# Tuning an antibody against a DUF2087 domain protein

The target is a DUF2087 domain-containing protein from Eubacteriales.

Target sequence: MDLKMELKNYLDNMGRLKIYPSKKKYKLLALMFLATKFEKGVIYTEKEVNEIIDNVHTFNDRCLIRRELFNNRFLGRTNDCSKYWLEETQPILRDFKIG

Starting antibody Fv, numbered sequentially along each chain: VH: QVQLPESGPRLVKPSETLSLTCSVSGESLSANEVELTWIRQHPGKGLEWIGNIETTGSTDYSPSLKTRLTISIDTSKNQFYLRLNSATAADTAVYYCARKIHTASEEVDFVQYKIVWGQGTTVTVSS VL: DIVMTQSPLSLPVTPGEPASISCRSSQSLLESNGASSVDWYLQKPGQSPQLLIYLIDIRASGVPDRFSGSGSGTYFTLKISRVEAEDVGVYYCMQVRRGLRTFGQGTKVEIK

Predicted starting complex, target first:
């Protein structure tokens, strides 16, 4: 699946998310795309996660995006939010029963 | 409905610490990830941003205040706090807290942005 | 730090007429990540501030469509297409850049 093509109406000309989609399919595709900006096996601080997120969207809402990535199981974190990581098993559309 | 009453001493002596509490009612800070804000308004002047804290503990502080400023949160008490050390007369103001939430809409392709404000509390720094 | 300069600082208005408030930043608010954010607030007499516009041109929930925002780079405008008596108060722009926020000085709107 070419995420950039599926998200063409939601990305700017630099490939950053310019709108947070309302429809569940596109919202999950957007989160999948944002998750590609993180490396497997790396442990991030919240500040480092915020910097990655800030560089890949244009609507100044890192709190929403970080929360959505965590709640939808793209990122994991410790209970005190001191460490973040890309989950080894990434969600796909089938996992969310879009239909 | 969500409410954010501010509380703390109304009179602070110079060089002492200005401490305020914002109590959140009508929603749980432990159950939600939100952004919390302190702003102030000096007598006869405009608004000044002090700083933000997210329920995760992440903060952003005004550069002019950051050397004296601590914002903290206790989600178990549903409260967040402002501490401003070494108070001077220039810190006399009305202090407001606010809670900002961005919600993903199911109807429109953009973030919905909602803020609830406290009523404000006046703090005077004077001998 | 970014300074936000509003103009005018005082704006007497007649109900039914349009009004326009500008806000100029000391440097471009278009960040390298493509973000650009200016919010507009209204503080009515004796009240806490209320959000009118965010992300330059998006009306907050419950804000009448007579309010609109626009701008880019260093110059941003709030327009009221037909002023009503309830619109009196002090209007503030606020920039958000790299997690930091700066208010303009405010524009006092009052009935002539």
């Amino acid at each position: 699946m070419d995420l950039k093509m599926e998200l063409k109406n939601y990305l700017d000309n630099m490939g950053r998310l310019k709108i947070y989609p309302s429809k569940k399919k596109y919202k999950l595709l957007a989160l999948m795309f944002l998750a590609t900006k993180f490396e497997k096996g790396v442990i991030y601080t919240e500040k480092e996660v915020n910097e990655i997120i800030d560089n890949v969207h244009t609507f100044n809402d890192r709190c929403l995006i970080r929360r959505e990535l965590f709640n939808n199981r793209f990122l994991g974190r410790t209970n005190d939010c001191s460490k973040y990581w890309l989950e080894e098993t990434q969600p796909i559309l089938r996992d969310f029963k879009i239909g | 409905q969500v409410q954010l009453p501010e509380s703390g001493p109304r009179l602070v002596k110079p060089s002492e610490t200005l401490s305020l509490t914002c109590s959140v009612s009508g929603e749980s800070l432990s159950a939600n990830e939100v952004e919390l804000t302190w702003i102030r308004q000096h007598p006869g002047k405009g608004l000044e941003w002090i700083g933000n804290i997210e329920t995760t503990g992440s903060t952003d502080y005004s550069p002019s205040l950051k050397t004296r400023l601590t914002i903290s949160i206790d989600t178990s008490k549903n409260q967040f706090y402002l501490r401003l050390n070494s108070a001077t007369a220039a810190d006399t103001a009305v202090y407001y807290c606010a809670r900002k939430i961005h919600t993903a809409s199911e109807e429109v392709d953009f973030v919905q942005y909602k803020i609830v404000w406290g009523q404000g509390t006046t703090v005077t720094v004077s001998s | 730090d970014i300074v936000m300069t509003q103009s005018p600082l005082s704006l007497p208005v007649t109900p039914g007429e349009p009004a326009s408030i500008s806000c100029r930043s000391s440097q471009s608010l278009l960040e390298s990540n493509g973000a650009s954010s200016v919010d507009w607030y209204l503080q009515k007499p004796g009240q806490s501030p209320q959000l009118l516009i965010y992300l330059i041109d998006i009306r907050a929930s419950g804000v009448p469509d007579r309010f609109s925002g626009s701008g880019s780079g260093t110059y941003f405008t709030l327009k009221i297409s037909r002023v009503e008596a309830e619109d009196v108060g002090v209007y503030y722009c606020m920039q958000v850049r790299r997690g930091l926020r700066t208010f303009g000085q405010g524009t006092k709107v009052e009935i002539k």

All structures and binding changes here are computed predictions, not measurements.

## The light-chain loops

Problem: What does light-chain Ser32Gln do in CDR-L1?

Solution: It is predicted to leave binding about the same. Serine's backbone hydrogen bond to target Arg16 disappears, and glutamine finds no steady partner, so that bond seems dispensable. The starting design remains the running best.

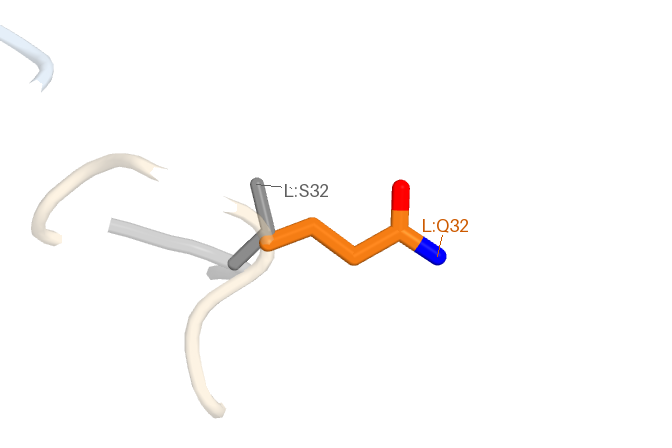
Light-chain Ser32Gln, old side chain gray and new orange, with no target residue (blue in these close-ups) near enough to draw. Dashes in these pictures mark polar contacts in a single prediction; a bond that most other predictions lack is treated as absent in the text.

Problem: How does light-chain Ala35Pro fare in the same loop?

Solution: It is predicted to strengthen binding and becomes the running best. Proline rests against target Thr58 as alanine did, while neighboring residues lose hydrogen bonds to target Arg16 and Asp54. The contacts don't explain the gain, though proline may stiffen the loop usefully.

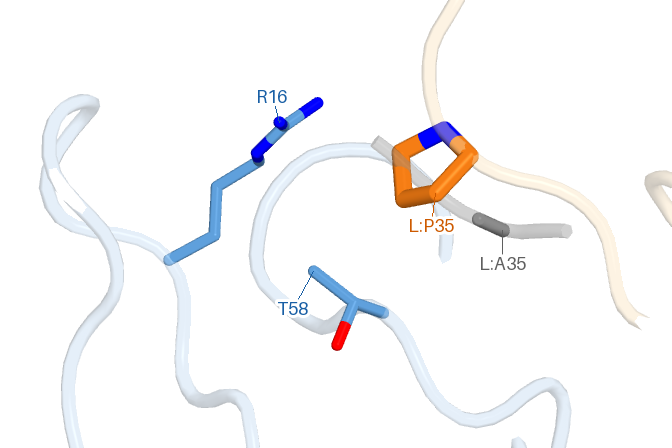
Light-chain Ala35Pro with target Arg16 and Thr58.

Problem: What about light-chain Leu55Arg, in CDR-L2?

Solution: The change is predicted to be harmless, but is not kept. Both residues lie against target Phe59, arginine's long stem presumably standing in for leucine.

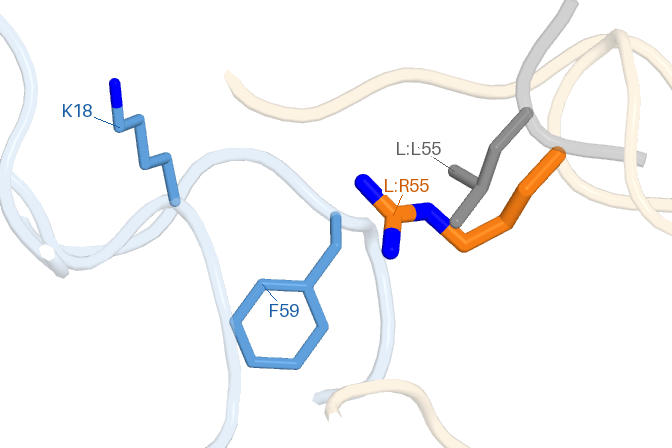
Light-chain Leu55Arg with target Lys18 and Phe59.

Problem: Does light-chain Ser37Lys matter in CDR-L1?

Solution: Predicted binding hardly moves, and serine stays. Its hydrogen bond to target Asn60 appears expendable, since lysine merely brushes that residue and its neighbors Thr58 and Phe59.

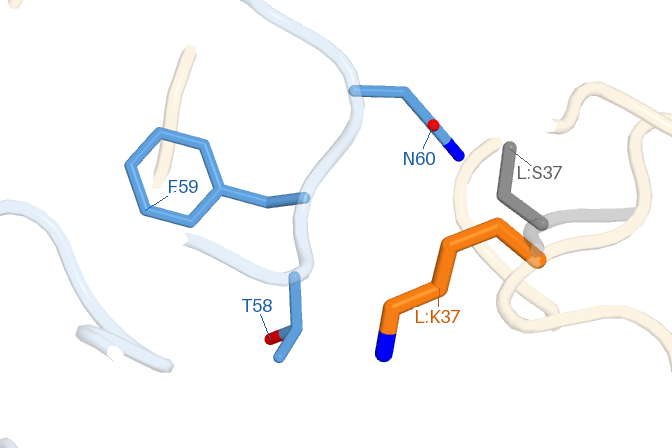
Light-chain Ser37Lys with target Thr58, Phe59 and Asn60.

Problem: What follows from light-chain Arg98His, in CDR-L3?

Solution: By the model, the antibody is about as likely to bind, so arginine stays. Histidine gives up a salt bridge to target Glu51 but keeps the hydrogen bond to target Asn55 and settles against Asp54, which may compensate.

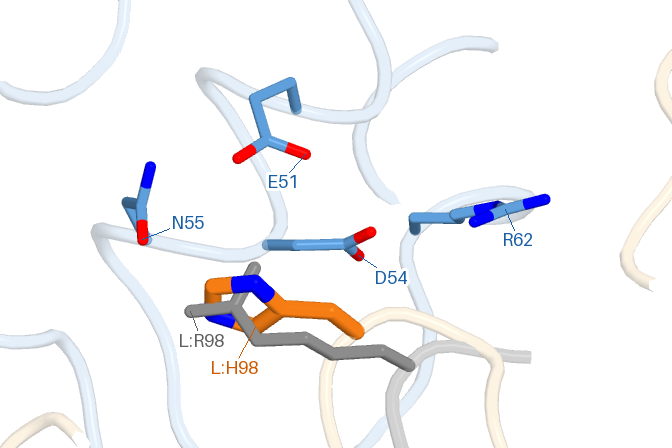
Light-chain Arg98His with target Glu51, Asp54, Asn55 and Arg62.

## The heavy-chain loops

Problem: How does heavy-chain Glu33Asp affect CDR-H1?

Solution: It is predicted to be neutral and is set aside. Glutamate forms salt bridges with target Arg66 and Arg77, while the shorter aspartate reaches only Arg77. Both touch target Arg67 and bond to it through their backbone. One salt bridge may be enough here.

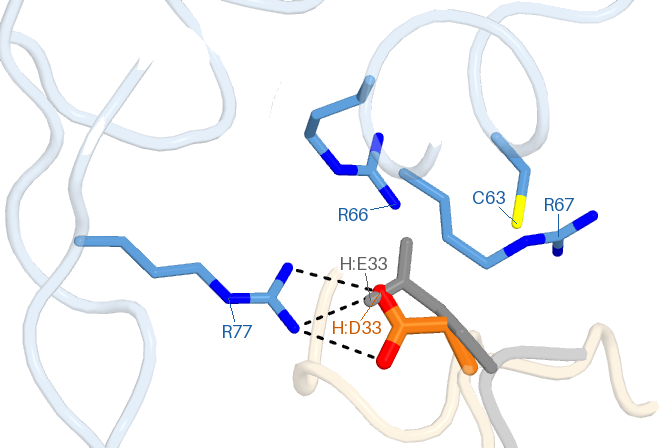
Heavy-chain Glu33Asp with target Arg66, Arg67 and Arg77.

Problem: And heavy-chain Glu106Thr, in CDR-H3?

Solution: No real shift in binding is predicted, and the running best stands. Either side chain only grazes target Ser22, so little seems at stake.

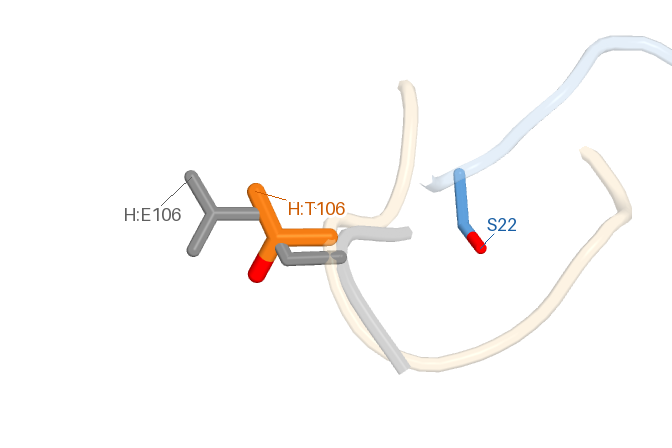
Heavy-chain Glu106Thr with target Ser22.

Problem: What does heavy-chain Tyr113Arg do farther along CDR-H3?

Solution: This is predicted to be harmless and is not carried forward. Tyrosine skims target Phe59 and Asp61, whereas arginine hydrogen-bonds to the target backbone at Phe59 and Asn60. The new bonds may only repay the cost of taking a charged group out of water.

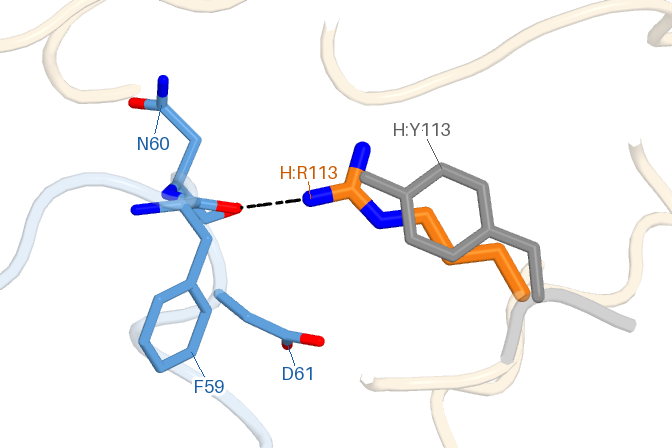
Heavy-chain Tyr113Arg with target Phe59, Asn60 and Asp61.

Problem: How does heavy-chain Glu54His play out in CDR-H2?

Solution: The model makes this design more likely to bind, and it becomes the running best. Glutamate forms a salt bridge with target Arg66 but sits near the like charge of target Glu46. Histidine hydrogen-bonds to Arg66 and still packs against target Cys63, so relief from repulsion is a plausible cause. CDR-H3 also shifts: heavy-chain Lys100 gains a salt bridge to target Asp61, while heavy-chain Ala104 leaves target Tyr20.

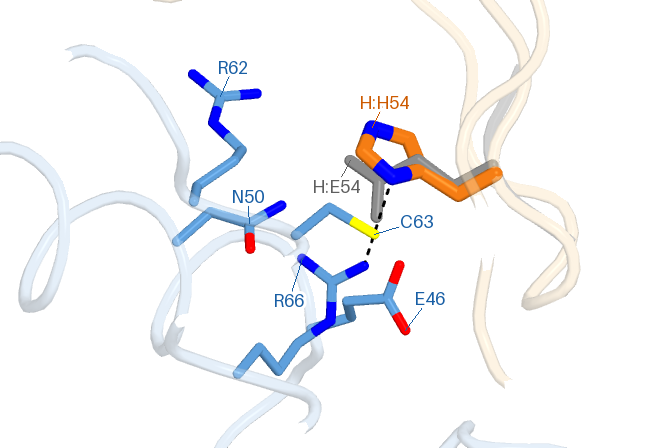
Heavy-chain Glu54His with target Glu46, Cys63 and Arg66.

Problem: What happens with heavy-chain Ser58Arg, in the same loop?

Solution: It is predicted to weaken binding sharply and is dropped. Serine hydrogen-bonds to target Glu46. The arginine design yields no reliable bound structure, so crowding by the larger side chain is only a guess.

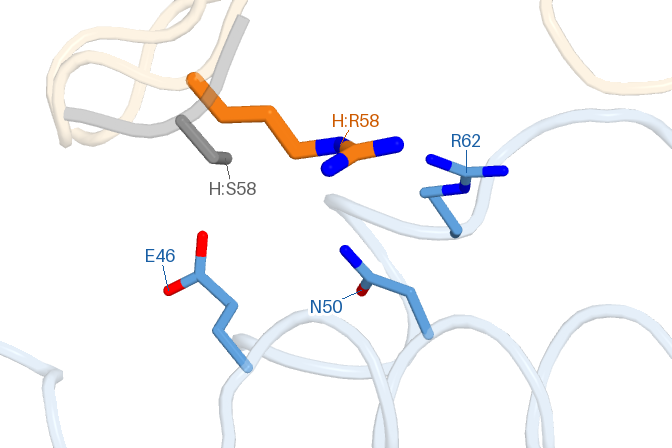
Heavy-chain Ser58Arg with target Glu46, Asn50 and Arg62.

Problem: Where does heavy-chain His102Leu, in CDR-H3, lead?

Solution: The design is far less likely to bind, by the model, and histidine stays. Leucine preserves the packing against target Leu64 but cannot make histidine's hydrogen bonds to target Asp61 and Arg67. Those charged neighbors probably need a polar partner.

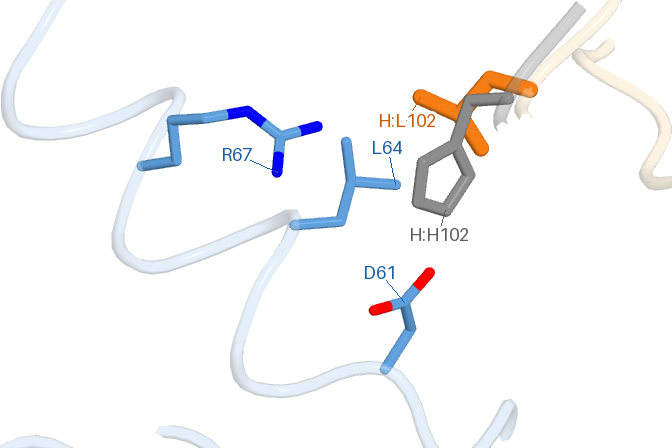
Heavy-chain His102Leu with target Asp61, Leu64 and Arg67.

## The light chain near target residues 58 to 60

Problem: What does light-chain Val96Ser do in CDR-L3?

Solution: It is predicted to be helpful and joins the running best. Valine just presses against target Asn60, while the smaller serine hydrogen-bonds to it, likely a better match for a polar amide. Light-chain Glu31 also gains contacts with target Arg16 and Thr58, though it nears the like-charged Asp12.

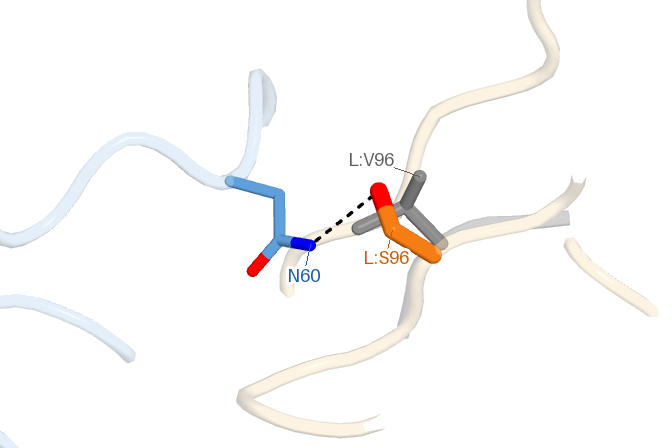
Light-chain Val96Ser with target Asn60.

Problem: How does light-chain Ser37Phe fare in CDR-L1?

Solution: It is predicted to be very harmful and is discarded. Serine has no steady contact by this round. Phenylalanine packs against target Thr58 and Phe59, but light-chain Glu31 loses Thr58 and heavy-chain Asp109 loses its packing on target Tyr10. Since flexible lysine was tolerated in an earlier design, the rigid ring may be wedging the partners out of position.

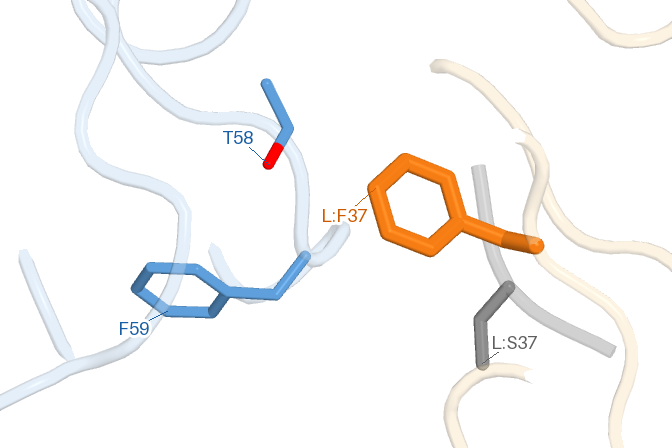
Light-chain Ser37Phe with target Thr58 and Phe59.

Problem: What about light-chain Ser96His, in CDR-L3?

Solution: Predicted binding weakens greatly, so serine stays. Histidine also hydrogen-bonds to target Asn60, but CDR-L1 contacts rearrange and heavy-chain Asp109 lets go of target Tyr10. Taken with valine, this suggests the position needs to be both small and polar.

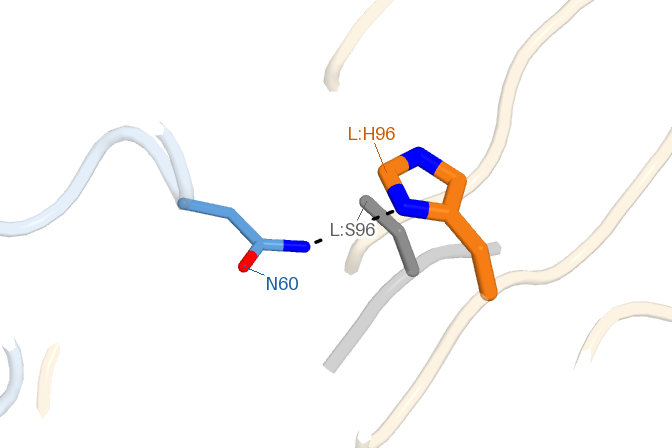
Light-chain Ser96His with target Asn60.

## The heavy chain along the target's charged helices

Problem: What is the effect of heavy-chain Thr56Lys in CDR-H2?

Solution: The model finds binding much less likely, and the change is rejected. Threonine hydrogen-bonds to target Glu46 and packs against it and Cys81. Lysine keeps only Cys81 and forms no salt bridge, perhaps because it overshoots the acid.

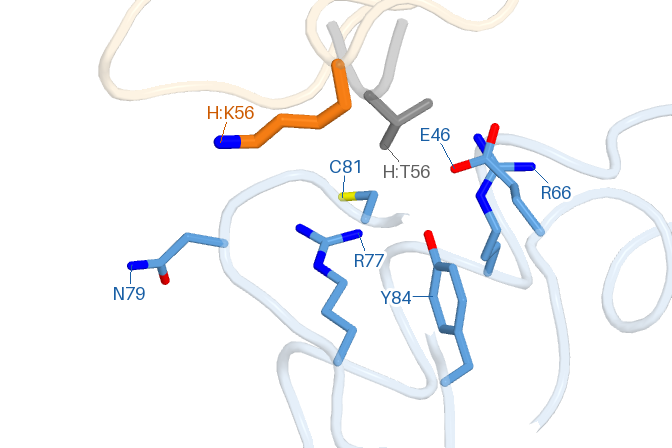
Heavy-chain Thr56Lys with target Glu46, Arg66, Arg77 and Cys81.

Problem: How does heavy-chain His102Glu do in CDR-H3?

Solution: It is predicted to weaken binding, and the running best is unchanged. Glutamate keeps the packing against target Leu64 and forms a salt bridge with target Arg67, but swaps histidine's hydrogen bond to target Asp61 for a like-charge encounter. Of the residues tried, only histidine bonds to both charges, which may explain its advantage.

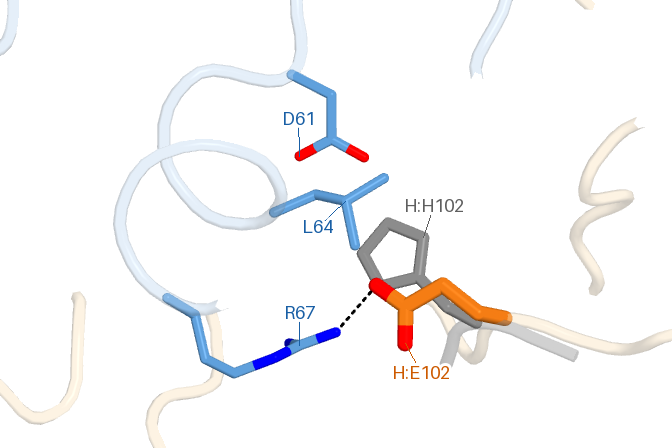
Heavy-chain His102Glu with target Asp61, Leu64 and Arg67.

## The whole interface

The best design overall carries light-chain Ala35Pro + heavy-chain Glu54His + light-chain Val96Ser. It is predicted to bind far better than the start, with a confidently modelled interface.

Final sequence: VH: QVQLPESGPRLVKPSETLSLTCSVSGESLSANEVELTWIRQHPGKGLEWIGNIHTTGSTDYSPSLKTRLTISIDTSKNQFYLRLNSATAADTAVYYCARKIHTASEEVDFVQYKIVWGQGTTVTVSS VL: DIVMTQSPLSLPVTPGEPASISCRSSQSLLESNGPSSVDWYLQKPGQSPQLLIYLIDIRASGVPDRFSGSGSGTYFTLKISRVEAEDVGVYYCMQSRRGLRTFGQGTKVEIK

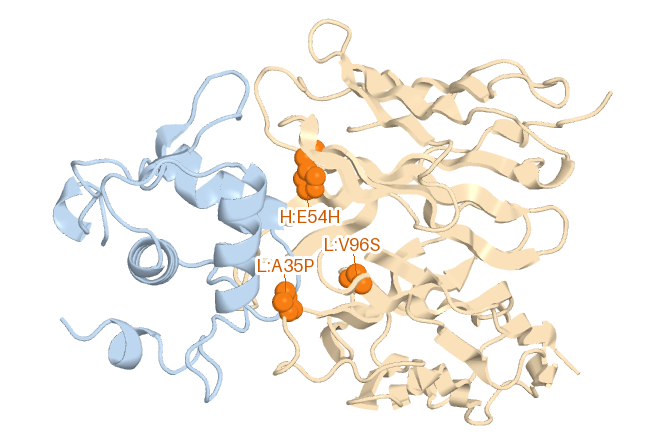
The final complex, target pale blue and binder pale orange, with changed side chains as orange spheres.

The predictions favor histidine where the target mixes charges: at heavy-chain 54, between target Glu46 and Arg66, and at heavy-chain 102, between target Asp61 and Arg67. They favor short hydroxyl side chains at heavy-chain 56 and 58 for target Glu46, serine at light-chain 96 for target Asn60, and proline at light-chain 35 against target Thr58.

Either acid serves at heavy-chain 33, facing the target's arginines. Heavy-chain Asp60 and Lys100 add modelled salt bridges to target Arg62 and Asp61, and heavy-chain 108 to 111 hold target Tyr10, Ile19, Tyr20 and Ser22, though none of these was varied.

The predictions argue against long basic side chains at heavy-chain 56 and 58, leucine or glutamate at heavy-chain 102, and bulky rings at light-chain 37 and 96.